# Mutating an antibody Fv against a bacterial MoaD/ThiS family protein

The target is a bacterial MoaD/ThiS family protein: MPEVWLPPKMQRLIGGQDRVMVAGNTVRKIIDNLEEMYPGIKYELYYEEEDLLMPGISVIIDGEPSQLGLLEHVREDSEVHFLPALGGGI

The starting Fv, numbered sequentially along each of its VH and VL chains: VH: QVQLVQSGAEVKKPGASVKVSCKAFGYTYTSSLFHWVRQAPGQGLEWVGWIYFKDGDTRYAQKFQGRVTMTRDTSISTAYMELSRLRSDDTAVYYCARNPPGQPPSMASWGQGTMVTVSS VL: DIQMTQSPSSVSASVGDRVTIACQASQYIGNQVNWYQQRPGKAPQLLIYATKKLQSGVPSRFSGSGSGTDFTLTINSLQPEDFATYYCQQYYKGIYTFGGGTKLEIK

Co-folded model of the target and the binder:
């Protein structure tokens, strides 16, 4: 299973853990499976109005910034990091 | 197994403040929410707020904003709730409760309760 | 804060009966609901978390269901030890609210 890392603000929804093992072969499926495991987490990561990652959230997969967002492929042994983005200009 | 032990019963006059403590025994994670929940005699459960033990962040029910302060001391694994400007309708048993690590938010461990009586 | 309307406020039933308790949220809350049992003179105990997940040590005769705004707790084959008050509780966006409670009395 992919190892998924979450920002501090979301950790209270997963019992104080900084990471969890989550099934899924795309970022979208990982988010959907996270929501089933931990109700409330999807709305921290997913922007329903645009069908995109939440503004201010980025995803890093195996050390590489995602170019495809929700559609990005995830291997079974991947590390997936959801990180806050502070916006450009810094 | 975590055990939550609360401070003893309090009798207060209207306008006073009360501070209740909740000490965790056993294996304790700092990455946990401590909740305070009260129950007036013969009434239902009422959530007061939580404190995140790791960083001290708090959230209070709107009804208690401005009257409640929650703090913690990580060195002795103790959470505190202070309620000010007490009224007779603050008479209740005050419980602390805690989420177990790695689970969705819930109140899986409960203290024994602290009776707070506010009477003139 | 989100209101949880719990019904019925009390129910009488016999050992072996099936009992259903309902909660309705004042707005959409997804699956962010827990259920608690409180026996007279005791602190509450967690029964169900995340709408339908059984807490460790809780008998399988307890089950939870629902989504969105409407949730139920079901007790199949009621036992004498199930005489208690039951509470639902939501935690949408980090604000917690309990339902008013349902007192279960054994005939």
């Amino acid at each position: 299973m992919p190892e998924v890392w979450l920002p501090p603000k979301m950790q209270r929804l997963i019992g104080g853990q900084d990471r969890v093992m989550v099934a899924g072969n795309t970022v979208r499926k990982i988010i959907d499976n996270l929501e089933e495991m931990y109700p409330g987490i999807k709305y921290e990561l997913y922007y329903e109005e645009e069908d995109l990652l939440m503004p201010g959230i980025s995803v890093i997969i195996d050390g590489e910034p995602s170019q495809l967002g929700l559609l990005e492929h995830v291997r079974e042994d991947s590390e997936v990091h959801f990180l806050p983005a502070l916006g450009g200009g810094i | 197994q975590v055990q939550l032990v609360q401070s003893g019963a309090e009798v207060k006059k209207p306008g006073a403040s009360v501070k209740v403590s909740c000490k965790a025994f056993g294996y304790t994670y700092t990455s946990s929410l401590f909740h305070w929940v009260r129950q007036a005699p013969g009434q239902g459960l009422e959530w007061v707020g939580w404190i995140y033990f790791k960083d001290g962040d708090t959230r209070y029910a709107q009804k208690f904003q401005g009257r409640v302060t929650m703090t913690r001391d990580t060195s002795i694994s103790t959470a505190y709730m202070e309620l000010s400007r007490l009224r007779s309708d603050d008479t209740a048993v005050y419980y602390c409760a805690r989420n177990p690590p790695g689970q969705p938010p819930s109140m899986a461990s409960w203290g024994q309760g602290t009776m707070v009586t506010v009477s003139s | 804060d989100i209101q949880m309307t719990q019904s019925p406020s009390s129910v009488s039933a016999s050992v072996g009966d099936r009992v259903t308790i309902a909660c309705q949220a004042s707005q959409y809350i997804g699956n962010q609901v827990n259920w608690y049992q409180q026996r007279p003179g005791k602190a509450p105990q967690l029964l169900i978390y995340a709408t339908k997940k059984l807490q460790s040590g809780v008998p399988s005769r307890f089950s939870g269901s629902g989504s969105g705004t409407d949730f139920t707790l079901t007790i199949n084959s009621l036992q004498p030890e199930d005489f208690a008050t039951y509470y639902c509780q939501q935690y949408y966006k980090g604000i917690y609210t309990f339902g008013g409670g349902t007192k279960l009395e054994i005939k």

All structures and binding outcomes here are predicted by computation rather than measured in a laboratory.

## Design 1: VH glycine 102 to tryptophan, VL tyrosine 91 to isoleucine

The starting Fv is the first working design. Its VH Gly102, in CDR-H3, makes a backbone-to-backbone hydrogen bond with target Gly15, while VL Tyr91, in CDR-L3, grazes target Pro39. Is the double mutant predicted to lose affinity?

Result: Yes, predicted affinity falls sharply, and no reliable bound structure emerges. Tryptophan may crowd the target's Gly15 loop, but the two effects cannot be separated. Neither mutation is kept.

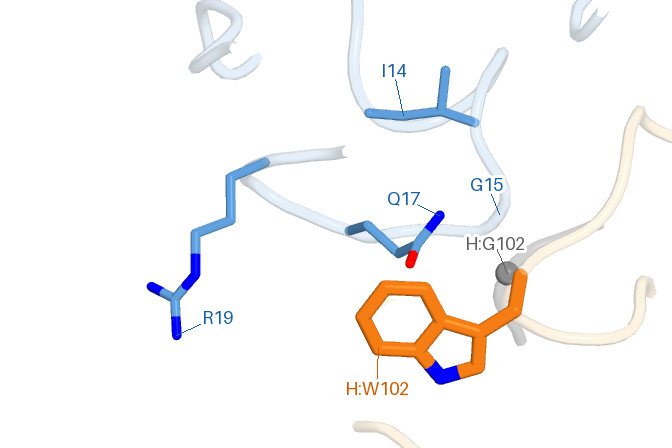
VH glycine 102 (gray) to tryptophan (orange), overlaid on the earlier pose, with target Ile14, Gly15, Gln17 and Arg19 (blue). In every panel, a dashed line is a polar contact in that particular model; the text counts only contacts that most of the models share.

## Design 2: VH proline 100 to isoleucine

VH Pro100, in CDR-H3, only brushes target Gly15. Is the isoleucine variant expected to outperform the working design at binding?

Result: No, they are predicted to perform alike. Isoleucine is just as peripheral, which may explain the tolerance, although elsewhere VL Tyr92 gains contact with target Tyr43. Proline stays.

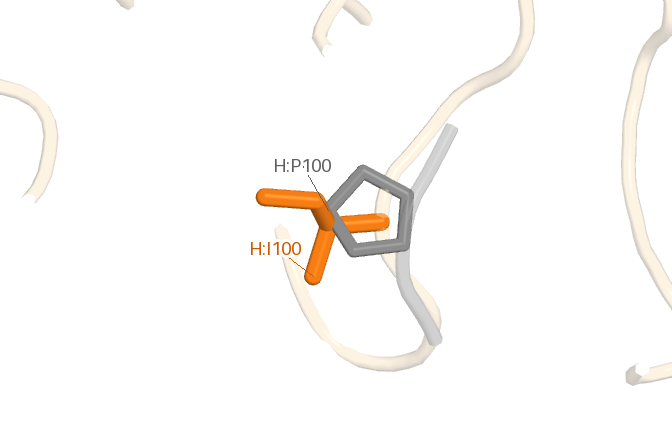
VH proline 100 to isoleucine, with no target residue near enough to draw.

## Design 3: VH glycine 102 to asparagine

VH Gly102, the backbone partner of target Gly15, now changes alone. True or false: asparagine strengthens predicted binding.

Result: False; predicted binding gets much weaker, and the Fv cannot be placed with confidence. This close backbone approach probably depends on glycine's small size or conformational freedom. Glycine stays.

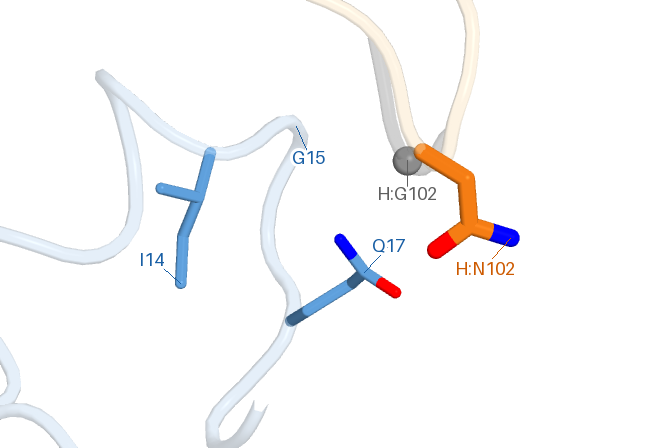
VH glycine 102 to asparagine, overlaid on the earlier pose, with target Ile14, Gly15 and Gln17.

## Design 4: VH serine 31 to histidine, VH glycine 102 to threonine

VH Ser31, in CDR-H1, rests against target Gly16, next to the Gly15 held by VH Gly102. Categorise this pair of mutations: is it predicted to be affinity-enhancing, affinity-reducing or affinity-neutral?

Result: Strongly affinity-reducing in the prediction, with no dependable pose. Either larger side chain might obstruct the approach to the target loop. Both are discarded.

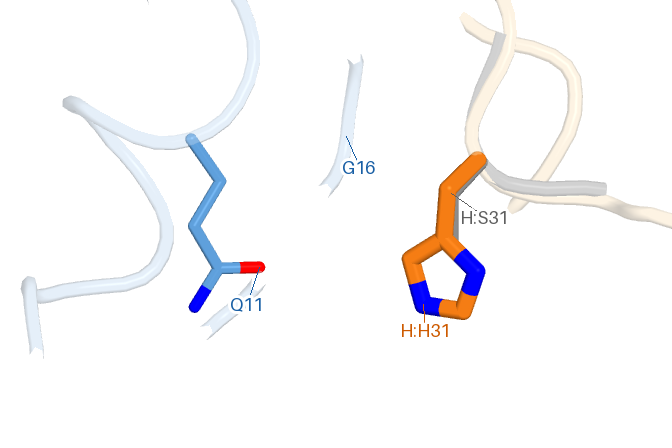
VH serine 31 to histidine, overlaid on the earlier pose, with target Gln11 and Gly16.

## Design 5: VH tyrosine 52 to phenylalanine, VL glycine 94 to glutamine

VH Tyr52, in CDR-H2, skims target Gln11 and Gly16. VL Gly94, in CDR-L3, has no lasting target contact. Is this variant expected to bind worse?

Result: No, it is predicted to bind better. VH Phe52 lies against target Arg12 and Gly16, while VL Gln94 hydrogen-bonds to target Arg12 and packs against it and Leu13. Elsewhere, VH Lys54 gains a hydrogen bond to target Gln11, and VL Lys53 loses one to the backbone of target Met37.

Removing the hydroxyl may let the ring settle closer, and glutamine offers reach and polar groups that glycine lacks. Either could account for the gain. Both mutations enter the working design.

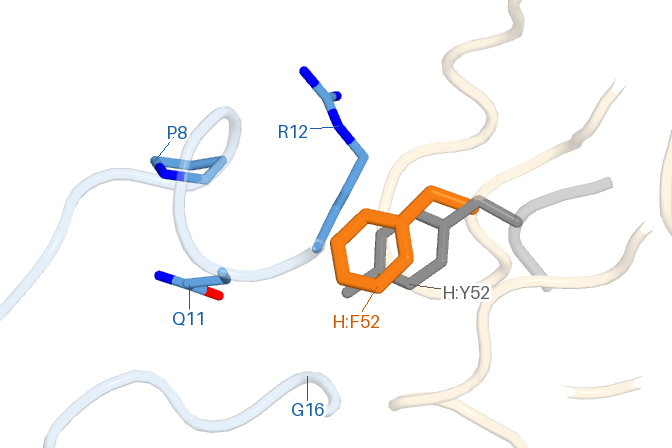
VH tyrosine 52 to phenylalanine, with target Pro8, Gln11, Arg12 and Gly16.

## Design 6: VH proline 101 to glutamine, VH proline 104 to isoleucine

In CDR-H3, VH Pro101 lightly touches target Gly15, and VH Pro104 sits against target Tyr38 and Pro39. Is predicted binding tighter or looser after replacing both?

Result: Predicted binding is far looser, with no trustworthy pose. Proline restricts the backbone, so these rings may hold CDR-H3 in shape, though their separate roles are unresolved. Both prolines stay.

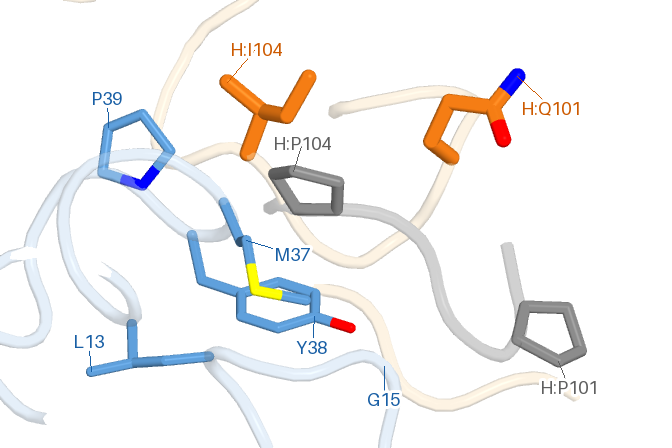
VH proline 104 to isoleucine and proline 101 to glutamine, with target Leu13, Gly15, Met37, Tyr38 and Pro39.

## Design 7: VL tyrosine 91 to glutamate, VL tyrosine 92 to glutamine

In the working design's CDR-L3, VL Tyr91 hydrogen-bonds to the backbone of target Pro39, and VL Tyr92 leans on target Tyr43. Does this variant lose modelled affinity?

Result: Yes, the predicted loss is large, and the bound arrangement becomes uncertain. Lost aromatic packing or a poorly accommodated negative charge could be responsible. Both tyrosines stay.

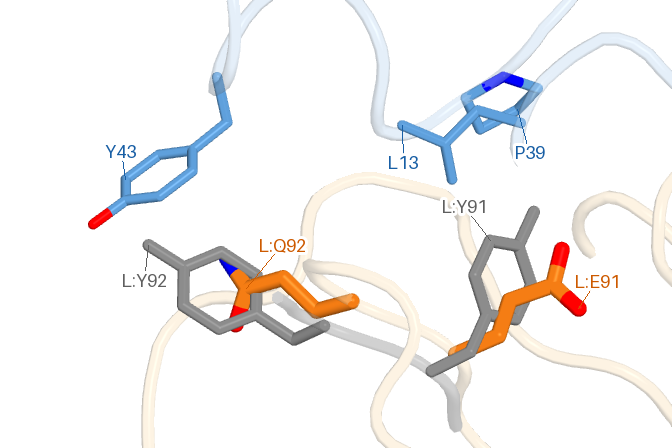
VL tyrosine 91 to glutamate and tyrosine 92 to glutamine, overlaid on the earlier pose, with target Leu13, Pro39 and Tyr43.

## Design 8: VH glycine 102 to asparagine, VL glutamine 32 to asparagine

The backbone of VH Gly102 now hydrogen-bonds to target Tyr38 as well as Gly15. VL Gln32, in CDR-L1, contacts target Pro39 and Gly40. Does this variant outperform the working design in computed binding?

Result: No, it is predicted to underperform. VH Asn102 keeps the bond to target Gly15 and touches Gln17, but loses the Tyr38 bond. VL Asn32 stays against target Pro39 and hydrogen-bonds to the Gly40 backbone, while VH Phe52 loses contact with target Gly16. Design 3 makes VH Asn102 the likelier cause. Neither mutation is kept.

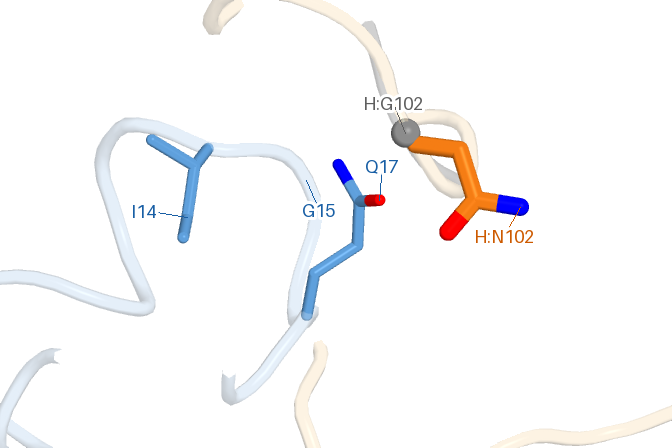
VH glycine 102 to asparagine, with target Ile14, Gly15 and Gln17.

## Design 9: VL glutamine 94 to tyrosine

VL Gln94 hydrogen-bonds to target Arg12 and lies along Arg12 and Leu13, both in a helix. True or false: tyrosine strengthens predicted binding.

Result: False; predicted binding gets weaker. VL Tyr94 retains the packing and trades the target Arg12 bond for bonds to Glu44 and the Lys9 backbone. Salt bridges form between VH Asp55 and target Arg12 and between VL Lys52 and target Glu36, and VH Asp57 meets target Arg12. These seemingly favorable contacts do not explain the decline. Glutamine stays.

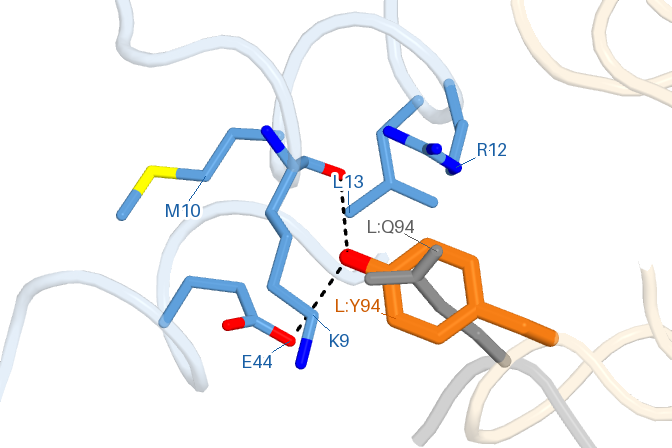
VL glutamine 94 to tyrosine, with target Lys9, Met10, Arg12, Leu13 and Glu44.

## Design 10: VH serine 31 to leucine, VH proline 105 to tyrosine

VH Ser31 touches target Gly16, and VH Pro105, in CDR-H3, makes a nonpolar contact with target Leu13. Categorise the predicted effect: affinity-enhancing, affinity-reducing or affinity-neutral.

Result: Affinity-reducing, by a large predicted margin and without a convincing pose. Both mutations add bulk where the surfaces already meet, so crowding at either site is plausible. Neither is kept.

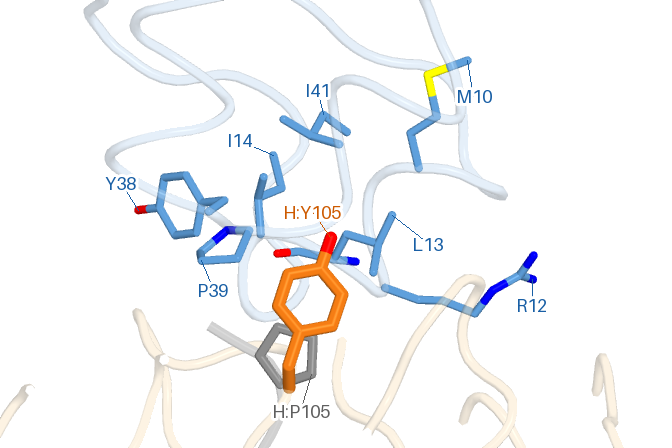
VH proline 105 to tyrosine, overlaid on the earlier pose, with target residues including Arg12, Leu13, Tyr38 and Pro39.

## Design 11: VL glutamine 32 to alanine

VL Gln32 lies against the target loop at Pro39 and Gly40. Is the alanine variant expected to bind worse?

Result: No, predicted binding improves. VL Ala32 keeps only the contact with target Pro39, and VL Tyr91 now packs against that proline too. A small methyl group probably suits the nonpolar ring while leaving room for the tyrosine. Alanine joins the working design.

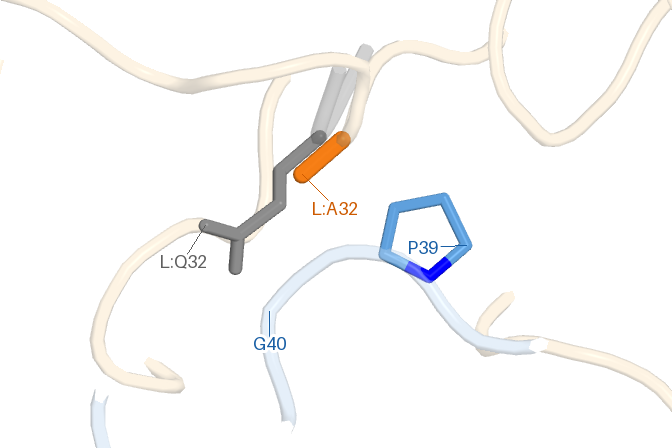
VL glutamine 32 to alanine, with target Pro39 and Gly40.

## Design 12: VH glutamine 103 to threonine

VH Gln103, in CDR-H3, also hydrogen-bonds backbone to backbone with target Gly15. Tighter or looser predicted binding with threonine?

Result: Much looser, according to the prediction. The bond survives, so the contacts offer no explanation. Threonine branches close to the backbone and might strain the loop. Glutamine stays.

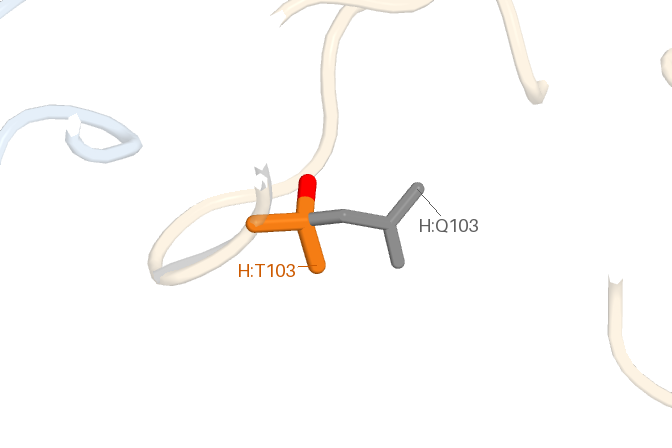
VH glutamine 103 to threonine, with no target residue near enough to show.

## Design 13: VH tryptophan 50 to glutamine, VL glycine 30 to serine

VH Trp50, in CDR-H2, rests on target Arg12. VL Gly30, in CDR-L1, makes no consistent contact. Is this variant predicted to lose affinity?

Result: No, it gains predicted affinity. VL Ser30 hydrogen-bonds to target Glu35, and VL Tyr92 reaches target Gly40. However, VH Gln50 only grazes target Arg12, VL Gln94 loses its bond to that arginine, and VL Tyr91 no longer packs against target Pro39.

A hydroxyl suits a carboxylate, making serine a plausible contributor, but neither mutation is tested alone. Both enter the working design.

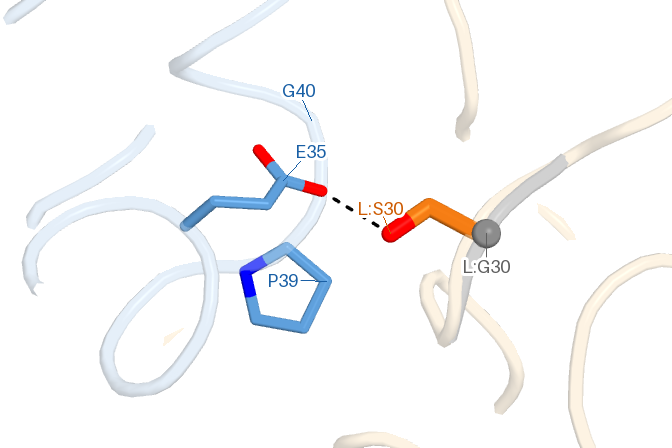
VL glycine 30 to serine, with target Glu35, Pro39 and Gly40.

## Design 14: VH tyrosine 29 to phenylalanine

VH Tyr29, in CDR-H1, has only a glancing contact with target Gly15. Is the phenylalanine variant expected to outperform the working design?

Result: No, their predicted binding is about the same. VH Phe29 has no persistent target contact, and VH Gly102 loses its bond to target Tyr38. The hydroxyl seems to matter little. The mutation is not kept.

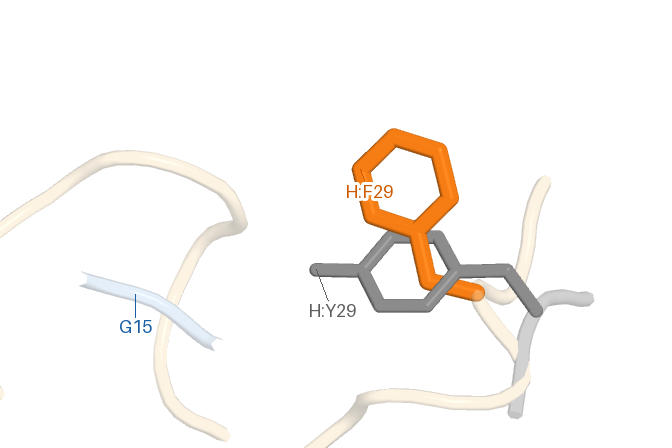
VH tyrosine 29 to phenylalanine, with target Gly15.

## Design 15: VH glycine 102 to threonine, VH proline 104 to valine

VH Gly102 hydrogen-bonds to target Gly15 and Tyr38, while VH Pro104 nestles against target Tyr38 and Pro39. True or false: these mutations strengthen modelled binding.

Result: False; modelled binding is far weaker. VH Thr102 keeps the bond to target Gly15 and meets Gln17, but loses the Tyr38 bond. VH Val104 retains target Tyr38 but not Pro39. Either mutation may distort CDR-H3, and both are discarded.

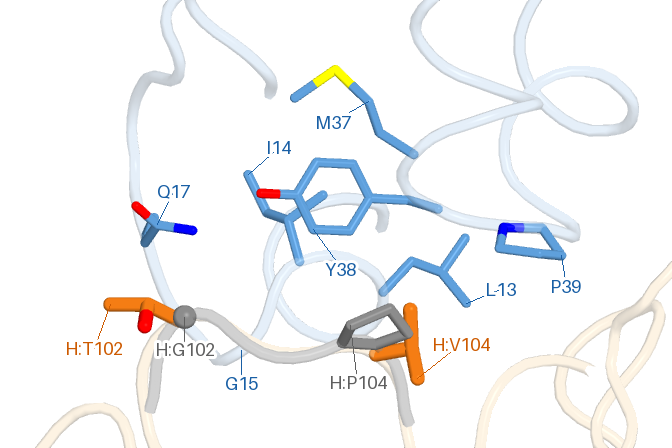
VH glycine 102 to threonine and proline 104 to valine, with target residues including Gly15, Gln17, Tyr38 and Pro39.

## Design 16: VH aspartate 55 to tryptophan

VH Asp55, in CDR-H2, just reaches target Pro8 and Arg12. Categorise tryptophan's predicted effect: affinity-enhancing, affinity-reducing or affinity-neutral.

Result: Affinity-reducing, as modelled. VH Trp55 packs against target Pro8, but VL Gln94 loses a hydrogen bond that it makes to the target Lys9 backbone in the working design. Removing a negative charge near target Arg12 may also cost more than the packing repays. Aspartate stays.

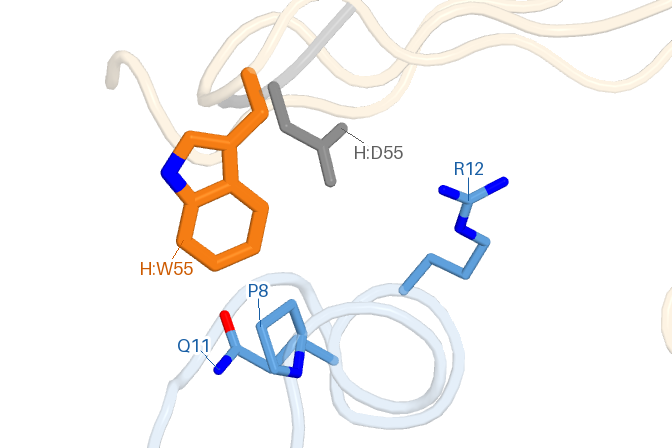
VH aspartate 55 to tryptophan, with target Pro8, Gln11 and Arg12.

## Design 17: VL serine 30 to aspartate

VL Ser30 hydrogen-bonds to Glu35, on a target helix. Is the aspartate variant expected to bind worse?

Result: Yes, predicted binding is far worse. VL Asp30 presses against target Glu35, so repulsion between negative charges probably replaces the favorable hydrogen bond. Serine stays.

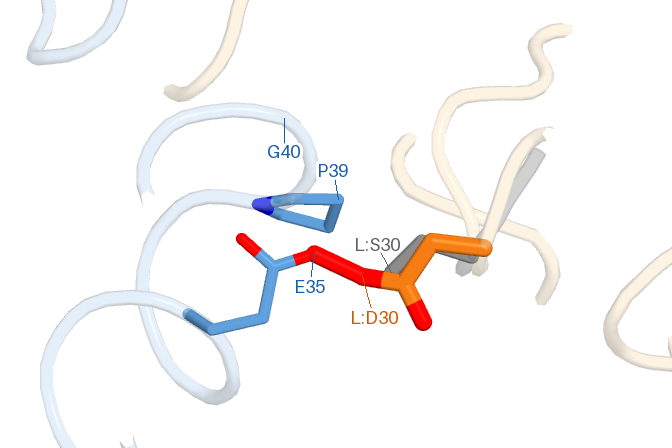
VL serine 30 to aspartate, with target Glu35, Pro39 and Gly40.

## The final design

Design 13 is the best overall, with a confidently modelled interface and far better predicted binding than the start. In VH it carries tryptophan 50 to glutamine and tyrosine 52 to phenylalanine. In VL it carries glycine 30 to serine, glutamine 32 to alanine and glycine 94 to glutamine.

Its sequence: VH: QVQLVQSGAEVKKPGASVKVSCKAFGYTYTSSLFHWVRQAPGQGLEWVGQIFFKDGDTRYAQKFQGRVTMTRDTSISTAYMELSRLRSDDTAVYYCARNPPGQPPSMASWGQGTMVTVSS VL: DIQMTQSPSSVSASVGDRVTIACQASQYISNAVNWYQQRPGKAPQLLIYATKKLQSGVPSRFSGSGSGTDFTLTINSLQPEDFATYYCQQYYKQIYTFGGGTKLEIK

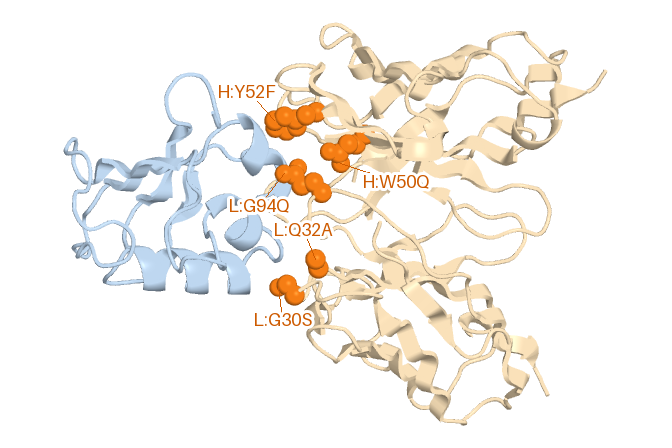
The final complex, with the target pale blue, the Fv pale orange and side chains that differ from the start as orange spheres.

## What this target wants from a binder

The predictions favor keeping VH Gly102, Gln103, Pro104 and Pro105 in CDR-H3. The first two hold target Gly15 through their backbones, and the prolines supply compact nonpolar surfaces for target Leu13, Tyr38 and Pro39. Every design altering this stretch fares worse, although only VH positions 102 and 103 are tested alone.

Around target Arg12, they favor packing combined with polar partners. VH Phe52 and Leu33 lie against the arginine, VH Asp57 forms salt bridges with it and target Lys9, and VH Lys54 bonds to target Gln11. The flexible VL Gln94 packs along target Arg12 and Leu13 while bonding to Glu44 and the Lys9 backbone. Nearby, the small VH Ser31 fits against target Gly16.

Around target Pro39, they favor small CDR-L1 side chains: VL Ala32 against the proline, alongside VL Asn31 and CDR-L2's Ala50, and VL Ser30 as a neutral hydrogen-bond donor to target Glu35. The aromatic VL Tyr92 covers target Gly40 and Tyr43.

The predictions disfavor a negative charge at VL 30, bulky aromatics at VH 55 or VL 94, and replacing both VL Tyr91 and Tyr92 with polar residues. Extra contacts alone do not ensure better predicted binding.